Side-chain replacements in an antibody against acyl carrier protein

The most distinctive residue of this site was a serine at the start of a helix. In bacterial acyl carrier protein, the target, this serine normally bears the phosphopantetheine arm that holds acyl chains.

Target sequence: MTPQDIREEILDILSDIAPDDDLSELQDDKSFREQMELDSMDFLDIVMELRKRHRIQIPEEDYPNLASMNSTVEYLEPRMKDIQKV

Starting antibody Fv: VH: EVQLVESGGGLVKPGGSLRLSCAASGFTFSAAIMHWVRQTPEKRLEWVATILLFFGDTYFPDSVKGRFTISRDNAKNSLYLQMNSLRAEDTAVYYCAREIITEGDDPALLMDVWGQGTTVTVSS VL: DIVMTQTPLSLSVTPGQPASISCKSSQRIVDRSGDTYLNWYLQKPGQSPQLLIYYASNRYSGVPDRFSGSGSGTDFTLKISRVEAEDVGVYYCMQDFKRQYTFGGGTKVEIK

Predicted structure:
């Protein structure tokens, strides 16, 4: 998946987790928590969904990398570059 | 090996205060949801407090809300329960417990490891 | 609050015989993906609770296959196919649906 494909995948996951939030104006360089009503359970849901959809194993020490769209895409790009978007 | 060790229990008079501690080892403490669960003399299990990872959001049942505070120190792998305005009905064995995502392709959040417990007795 | 009701309160079992424990929730504890938020714990004498079953029927790591869970909706059962001396203790069901945590009243299992 390309960085843009990864971004779209994360937006799809976020829309399921926080269906009442408007993601159309999400700023990629700001934290999700600054822009959305997310708690730490929502971040664990992201981790679990990435494992379900793409078998991506995120070690607990790496969870802070999922704080913004930019950091999430940067973290996932080397781990998802050979994965096809469905 | 994953371990949780509670401490700080004791005898306290009604209206008093007590601070419990839980020392964690063998896992990434900062990535765990942490709980306090108590067992009454009648052997009922009651959830008492939750603290989430990252932002440290906390949750309590109405029975203790406003009297109990939960906190964590990730640098010391430690969980705390501050209990104020204690009542006779707070008499229990207090356990800390972790909740984490399981390994494997079908992940689940499980409250899987509990400590040994520390006893709190609230009596005149 | 979701109330969890266990029956029986106690159970005396001849060694090697089966045991069955019932747990009922006051409302459904199933999410949209079909996962059922019902857990079973065993507290052996002098010990803290230990997890046996999650998602109603999944055995936790290291739990012998003589333990099995079943049920859906609001009615759940824990079965022990052949009770052993080490299975003595108090069994609790627990629900954790939508981040609320409530326990059943417990079922004491003894060897007669």
């Amino acid at each position: 998946m390309t960085p843009q494909d990864i971004r779209e995948e994360i937006l799809d996951i976020l829309s399921d987790i926080a269906p009442d939030d408007d993601l159309s104006e999400l700023q990629d360089d700001k934290s999700f928590r600054e822009q959305m009503e997310l708690d730490s359970m929502d971040f664990l849901d992201i981790v679990m969904e990435l494992r379900k959809r793409h078998r991506i194993q995120i070690p607990e020490e790496d969870y802070p990398n999922l704080a913004s769209m930019n950091s999430t895409v940067e973290y996932l790009e080397p781990r998802m570059k050979d994965i096809q978007k469905v | 090996e994953v371990q949780l060790v509670e401490s700080g229990g004791g005898l306290v008079k009604p209206g008093g205060s007590l601070r419990l501690s839980c020392a964690a080892s063998g896992f990434t403490f900062s990535a765990a949801i942490m709980h306090w669960v108590r067992q009454t003399p009648e052997k009922r299990l009651e959830w008492v407090a939750t603290i989430l990872l990252f932002f440290g959001d906390t949750y309590f049942p109405d029975s203790v809300k406003g009297r109990f505070t939960i906190s964590r120190d990730n640098a010391k792998n430690s969980l705390y329960l501050q209990m104020n305005s204690l009542r006779a009905e707070d008499t229990a064995v207090y356990y800390c417990a972790r909740e984490i995502i399981t390994e494997g392709d079908d992940p689940a959040l499980l409250m899987d490891v509990w400590g040994q417990g520390t006893t709190v007795t609230v009596s005149s | 609050d979701i109330v969890m009701t266990q029956t029986p309160l106690s159970l005396s079992v001849t060694p090697g015989q089966p045991a069955s424990i019932s747990c009922k929730s006051s409302q459904r504890i199933v999410d949209r993906s079909g996962d059922t938020y019902l857990n079973w714990y065993l507290q052996k004498p002098g010990q803290s609770p230990q997890l046996l079953i999650y998602y109603a029927s999944n055995r936790y790591s290291g739990v012998p296959d003589r333990f099995s869970g079943s049920g859906s909706g609001t009615d759940f059962t824990l079965k022990i196919s052949r009770v052993e001396a080490e299975d003595v203790g108090v069994y609790y069901c627990m629900q954790d649906f939508k981040r609320q945590y409530t326990f059943g009243g417990g079922t004491k299992v003894e060897i007669k």

Antibody residues are marked heavy or light and numbered sequentially along each chain; unmarked residues are the target's. Around S40 lay the charged R33 and D39 and a hydrophobic patch of M41, F43, L44 and M48, with the basic R51, K52 and R55 beyond. All structures, and all verdicts on binding, came from computation rather than measurement.

Mutant 1. Heavy L52→A was paired with light R32→F. The leucine had rested on D39, S40 and M41, while the arginine only grazed D16. Predicted affinity rose sharply over the start, making this the current lead. The alanine made little contact, but nearby in CDR-H2, heavy F55 and heavy D57 gained hydrogen bonds to S40, perhaps because a smaller side chain let the loop settle. The phenylalanine lay against D16 and E49. Either replacement could have supplied the gain.

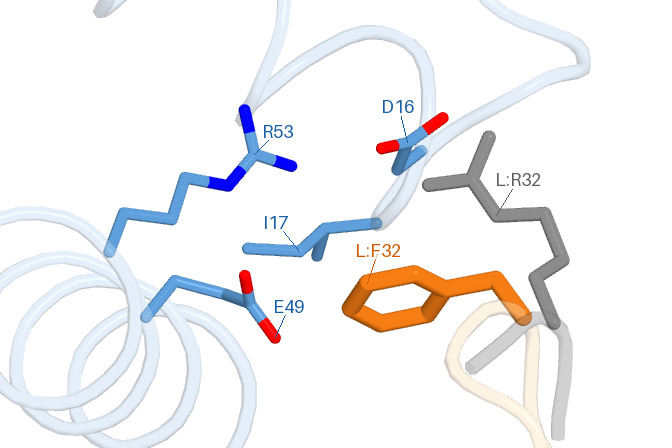
Light R32→F beside target D16, I17, E49 and R53, with the old binder laid onto the new pose (old side chain gray, new orange, target blue). The close-ups each come from a single predicted structure, whose polar contacts are dashed; some don't hold up in repeat predictions, and the text doesn't count them.

Mutant 2. Heavy I33→W replaced a contact with M41 and L44, and heavy Y59→A removed a ring that touched M41 and hydrogen-bonded to D39. By the model, the mutant was far less likely to bind. Tryptophan kept the isoleucine's partners and added S40, but alanine had no lasting contact. Crowding, the missing tyrosine, or both may have been responsible.

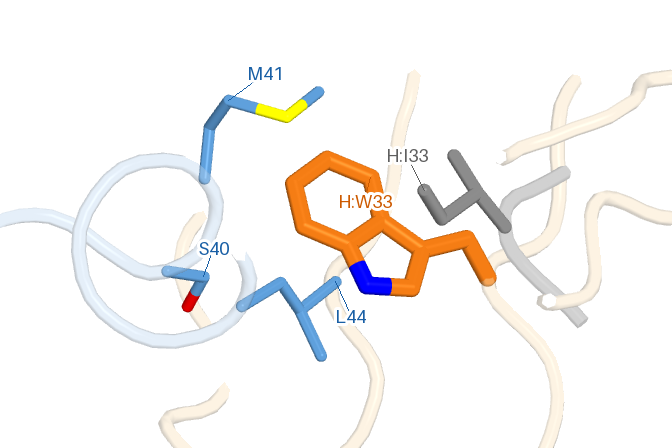
Heavy I33→W with target S40, M41 and L44.

Mutant 3. The replacements were heavy A31→V, heavy T102→S and heavy G104→D. The alanine had brushed E60, and the other two had made backbone hydrogen bonds to R51. Predicted affinity held about level, and the current lead stayed. Valine rested on E60, heavy D106 gained a salt bridge to K52, and both bonds to R51 survived, presumably because they did not use the replaced side chains.

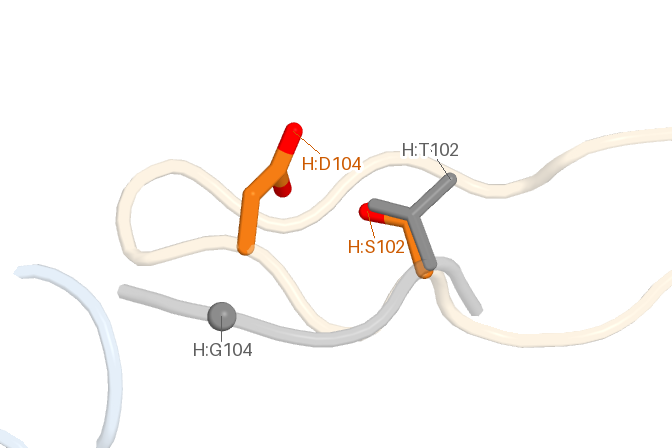
Heavy G104→D and heavy T102→S, with no target residue near enough to draw.

Mutant 4. Heavy A52→Y enlarged a residue that skimmed S40 and M41, and heavy L109→F enlarged one lying on L44 and M48. Predicted affinity fell. The phenylalanine kept the same partners, while the tyrosine pressed on S40, M41 and L44. Heavy I33 lost M41, and heavy D57 lost its salt bridge to R33. Together with mutant 1, this suggested that bulk at heavy 52 displaced its neighbours.

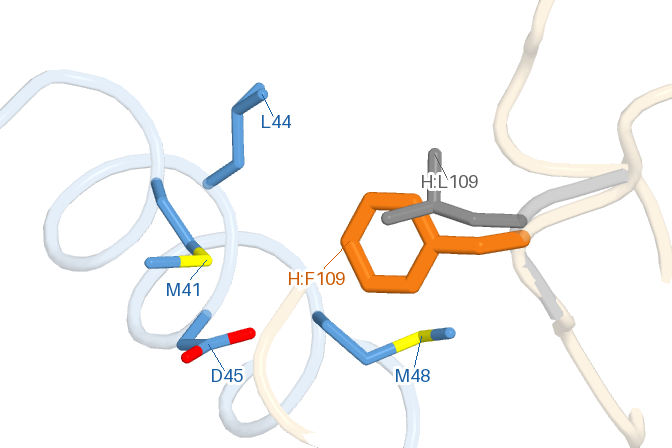
Heavy L109→F among target M41, L44, D45 and M48.

Mutant 5. This combined heavy F54→Y, heavy T102→V and light S33→Y. The phenylalanine had covered S40, F43, L44 and Y63; the threonine backbone had bonded to R51, and the serine to K52. Binding became less likely, by the model. Heavy Y54 lost L44, the valine lost R51, and heavy D105 lost its salt bridge to R55. New hydrogen bonds from light Y33 to E49 and R53 apparently did not compensate.

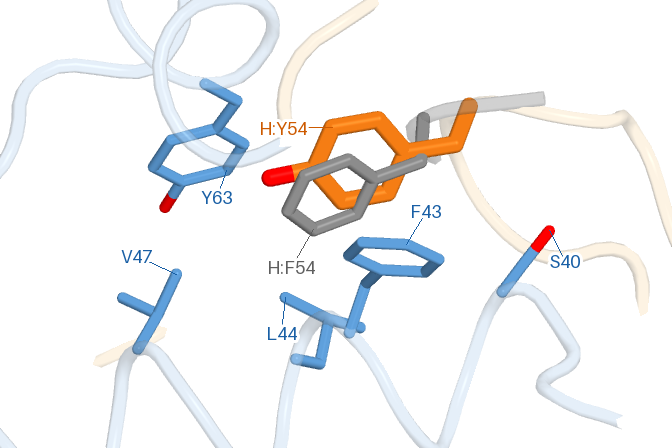
Heavy F54→Y with target S40, F43, L44, V47 and Y63.

Mutant 6. Heavy L53→G altered a residue whose backbone bonded to S40, and light F32→L removed the ring lying on D16 and E49. The pair lowered predicted affinity. Neither new residue held a stable contact. Glycine may have loosened CDR-H2, and leucine may have lacked the ring's reach.

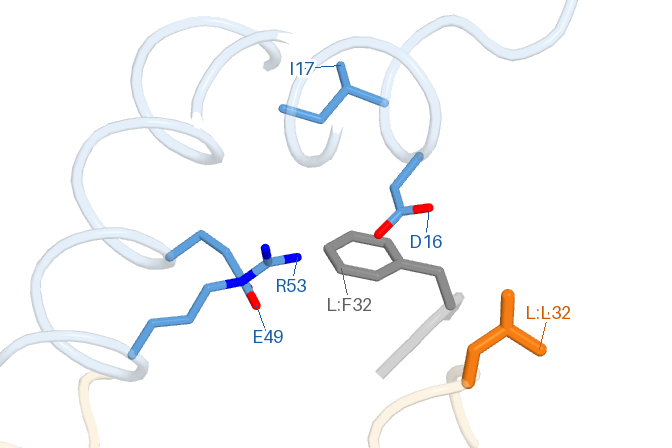
Light F32→L near target D16, I17, E49 and R53.

Mutant 7. Heavy D57→Y, heavy Y59→V and heavy T102→Y came together. The aspartate had formed a salt bridge with R33 and hydrogen bonds with S40, the tyrosine had bonded to D39, and the threonine backbone to R51. Predicted affinity fell steeply. The antibody could not be placed reliably on the target, so no new contacts could be read. Disruption of the bonds around D39 and S40 was a plausible cause.

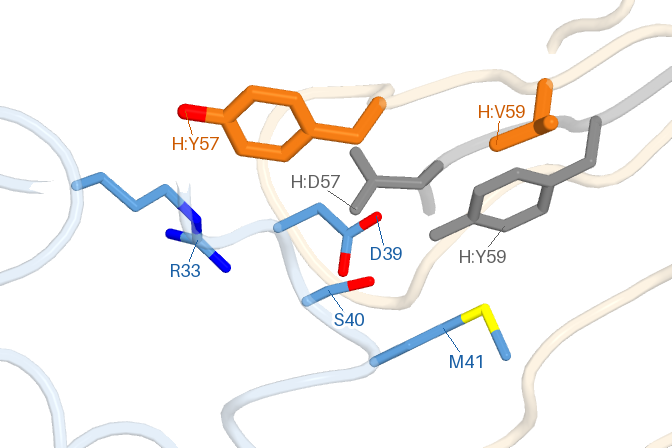
Heavy D57→Y and heavy Y59→V with target R33, D39, S40 and M41.

Mutant 8. Heavy D57→Y, at the residue bonded to R33 and S40, was combined with heavy G104→D, at a backbone contact with R51. The model made this mutant far less likely to bind. Tyrosine hydrogen-bonded to R33 but not S40, and heavy F55 also lost its backbone bond to S40. Since mutant 3 had tolerated heavy G104→D, the replacement at heavy 57 was the likelier cause.

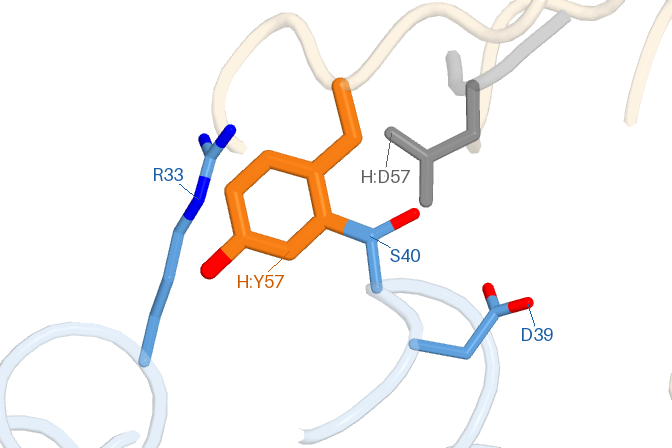
Heavy D57→Y beside target R33, D39 and S40.

Mutant 9. Heavy L53→S and heavy F54→P changed adjacent CDR-H2 residues, the first bonded to S40 through its backbone, the second touching S40, F43, L44 and Y63. Predicted affinity rose, and this became the current lead. Serine only grazed S40 and L44, while proline kept S40, F43 and Y63. The contacts did not explain the gain, though proline may have stiffened the loop in a suitable shape.

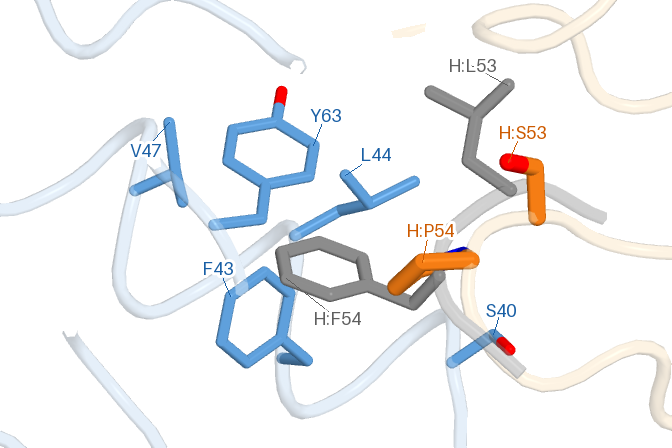
Heavy F54→P and heavy L53→S with target S40, F43, L44, V47 and Y63.

Mutant 10. In CDR-H3, heavy I101→R replaced a contact with L44 and M48, and heavy P107→Q one with M48 and R51. A large fall in predicted affinity followed. Glutamine kept the proline's partners, but arginine left the hydrophobic patch to hydrogen-bond with Y63, and the loop's backbone bonds to R51 disappeared. A positive charge probably suited neither the patch nor the nearby R51.

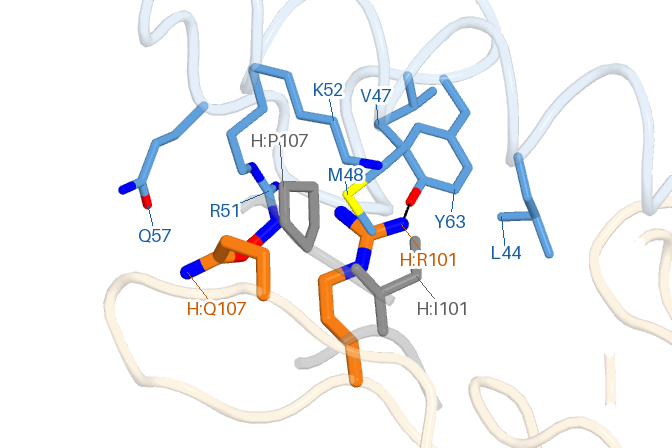
Heavy I101→R and heavy P107→Q with target L44, M48, R51 and Y63.

Mutant 11. Heavy S30→N, heavy I101→L and light F32→Y were made together. The serine had brushed E60, the isoleucine had touched L44 and M48, and the phenylalanine D16, I17 and E49. Predicted affinity was essentially unchanged, so the current lead was retained. Asparagine made no lasting contact, leucine lay on M48 and R51, and tyrosine kept D16 and hydrogen-bonded to E49. Conserving aliphatic and aromatic character seemed sufficient.

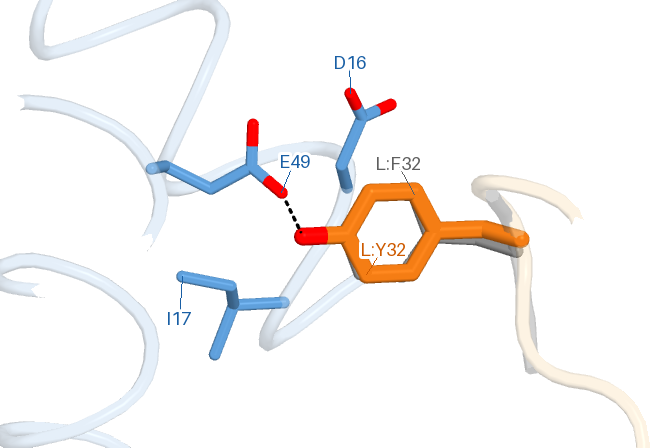
Light F32→Y beside target D16, I17 and E49.

Mutant 12. Heavy D57→M and heavy Y59→E replaced hydrogen-bond partners of S40 and D39, respectively, and heavy I101→R a contact with L44 and M48. By the model, binding was far less likely. No dependable arrangement of the complex emerged. Methionine could not readily replace the aspartate's bonds, and glutamate may have repelled D39, but these effects could not be separated from the arginine's.

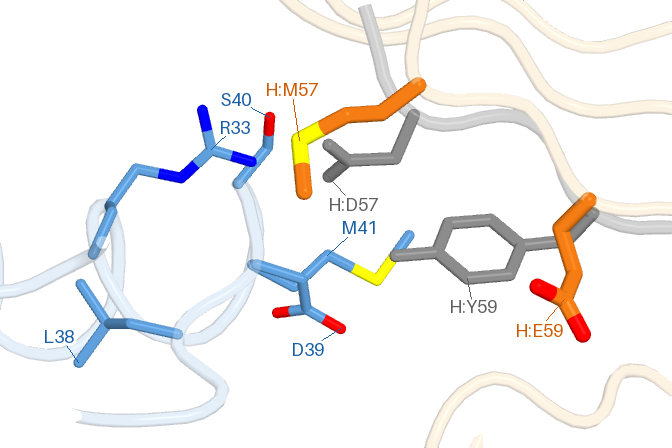
Heavy D57→M and heavy Y59→E, laid onto the earlier design's pose, with target R33, D39, S40 and M41.

Mutant 13. Heavy P54→L removed the proline on S40, F43 and Y63, and heavy P107→D the one on M48 and R51. Predicted affinity dropped sharply. The leucine backbone bonded to S40 as heavy F55 lost that bond. Aspartate formed salt bridges with R51 and R55 but left M48, and heavy T102 lost its bond to R51. Both loops may have shifted, at a cost the new ion pairs did not repay.

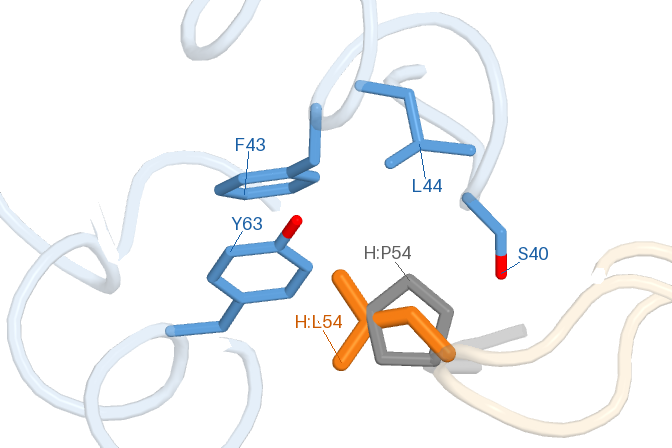
Heavy P54→L with target S40, F43, L44 and Y63.

Mutant 14. The replacements were heavy S53→I, heavy G56→N and light Y37→R. The serine had skimmed S40 and L44, the glycine S40, and the tyrosine had no consistent contact. More likely to bind by the model, this mutant became the current lead. Isoleucine settled on L44, asparagine still only grazed S40, and arginine held no contact. Elsewhere, heavy A52 gained M41, heavy P107 gained K52 and light F32 gained D45. Hydrophobic contact with L44 was a plausible contributor, but was not tested alone.

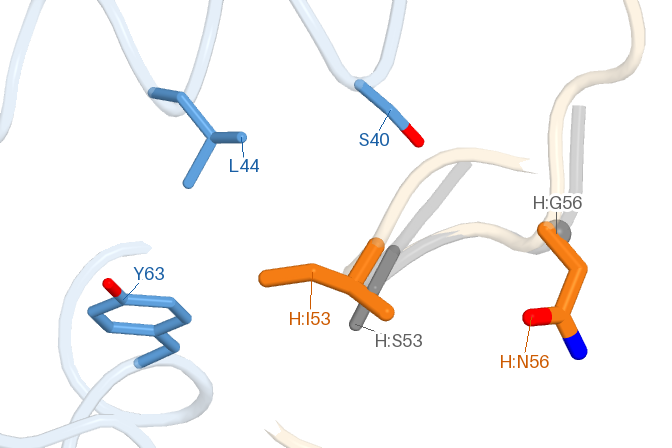
Heavy S53→I and heavy G56→N near target S40, L44 and Y63.

Mutant 15. Heavy I53→K replaced the contact with L44, and light F32→R the ring on D16, I17, D45 and E49. Predicted affinity fell a long way. Lysine merely brushed S40, L44 and E60. Arginine formed a salt bridge with D16 but gave up the ring's other partners, and light S33 lost a hydrogen bond to K52. Even on this acidic patch, broad contact seemed worth more than an opposite charge.

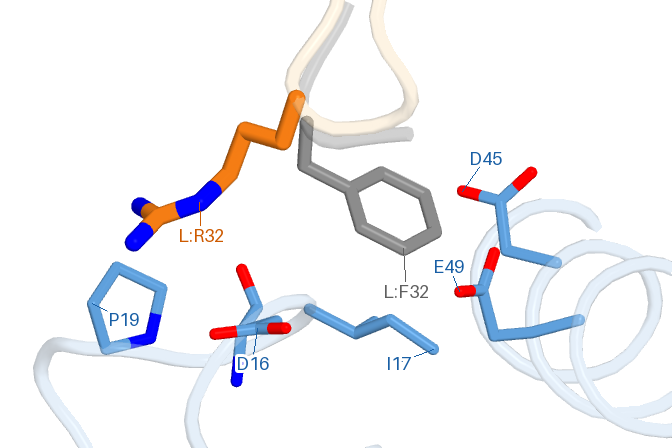
Light F32→R among target D16, I17, D45 and E49.

Mutant 16. Heavy P54→N changed the residue on S40, F43 and Y63, and light S33→D one that hydrogen-bonded to E49 and K52. The result was much less likely to bind, by the model. Asparagine made only a backbone bond to S40, which heavy F55 again lost, suggesting a shifted loop. Aspartate paired with K52 but sat close to E49, where repulsion was likely.

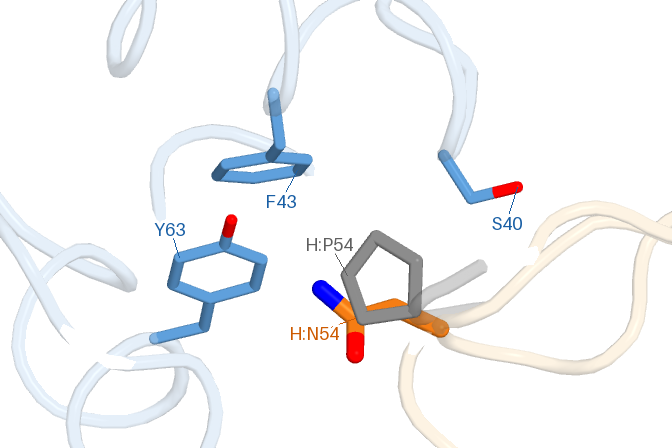
Heavy P54→N beside target S40, F43 and Y63.

The best design overall was mutant 14, with predicted affinity far above the start. It carried heavy L52→A, L53→I, F54→P and G56→N, with light R32→F and Y37→R.

Final sequence: VH: EVQLVESGGGLVKPGGSLRLSCAASGFTFSAAIMHWVRQTPEKRLEWVATIAIPFNDTYFPDSVKGRFTISRDNAKNSLYLQMNSLRAEDTAVYYCAREIITEGDDPALLMDVWGQGTTVTVSS VL: DIVMTQTPLSLSVTPGQPASISCKSSQRIVDFSGDTRLNWYLQKPGQSPQLLIYYASNRYSGVPDRFSGSGSGTDFTLKISRVEAEDVGVYYCMQDFKRQYTFGGGTKVEIK

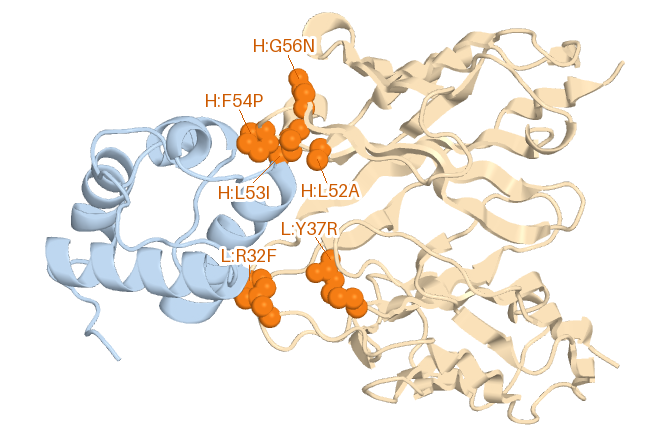
The final complex, with the target pale blue, the binder pale orange and side chains differing from the start as orange spheres.

Because replacements always came in groups, the preferences of single positions remained inferences. Around S40, the predictions favored a closely fitted CDR-H2: a small residue at heavy 52, isoleucine at heavy 53 against L44, and proline at heavy 54 against F43 and Y63. Heavy D57 and the backbone of heavy F55 hydrogen-bonded to S40, and heavy Y59 to D39.

Along the rest of the site, they favored aliphatic residues at heavy 33, 101 and 109 over M41, L44 and M48, and proline at heavy 107. The CDR-H3 backbone held R51, and heavy D105 paired with R55. In the light chain, they favored an aromatic ring at light 32 across D16 and E49, and a small, neutral hydrogen-bonding residue at light 33 beside E49 and K52.

The predictions argued against large rings at heavy 33, 52 and 57, against charge at heavy 53, 101 and 107 or light 32 and 33, and against giving up heavy Y59. New salt bridges did not rescue predicted affinity when nonpolar contact and the backbone bonds to S40 or R51 were lost.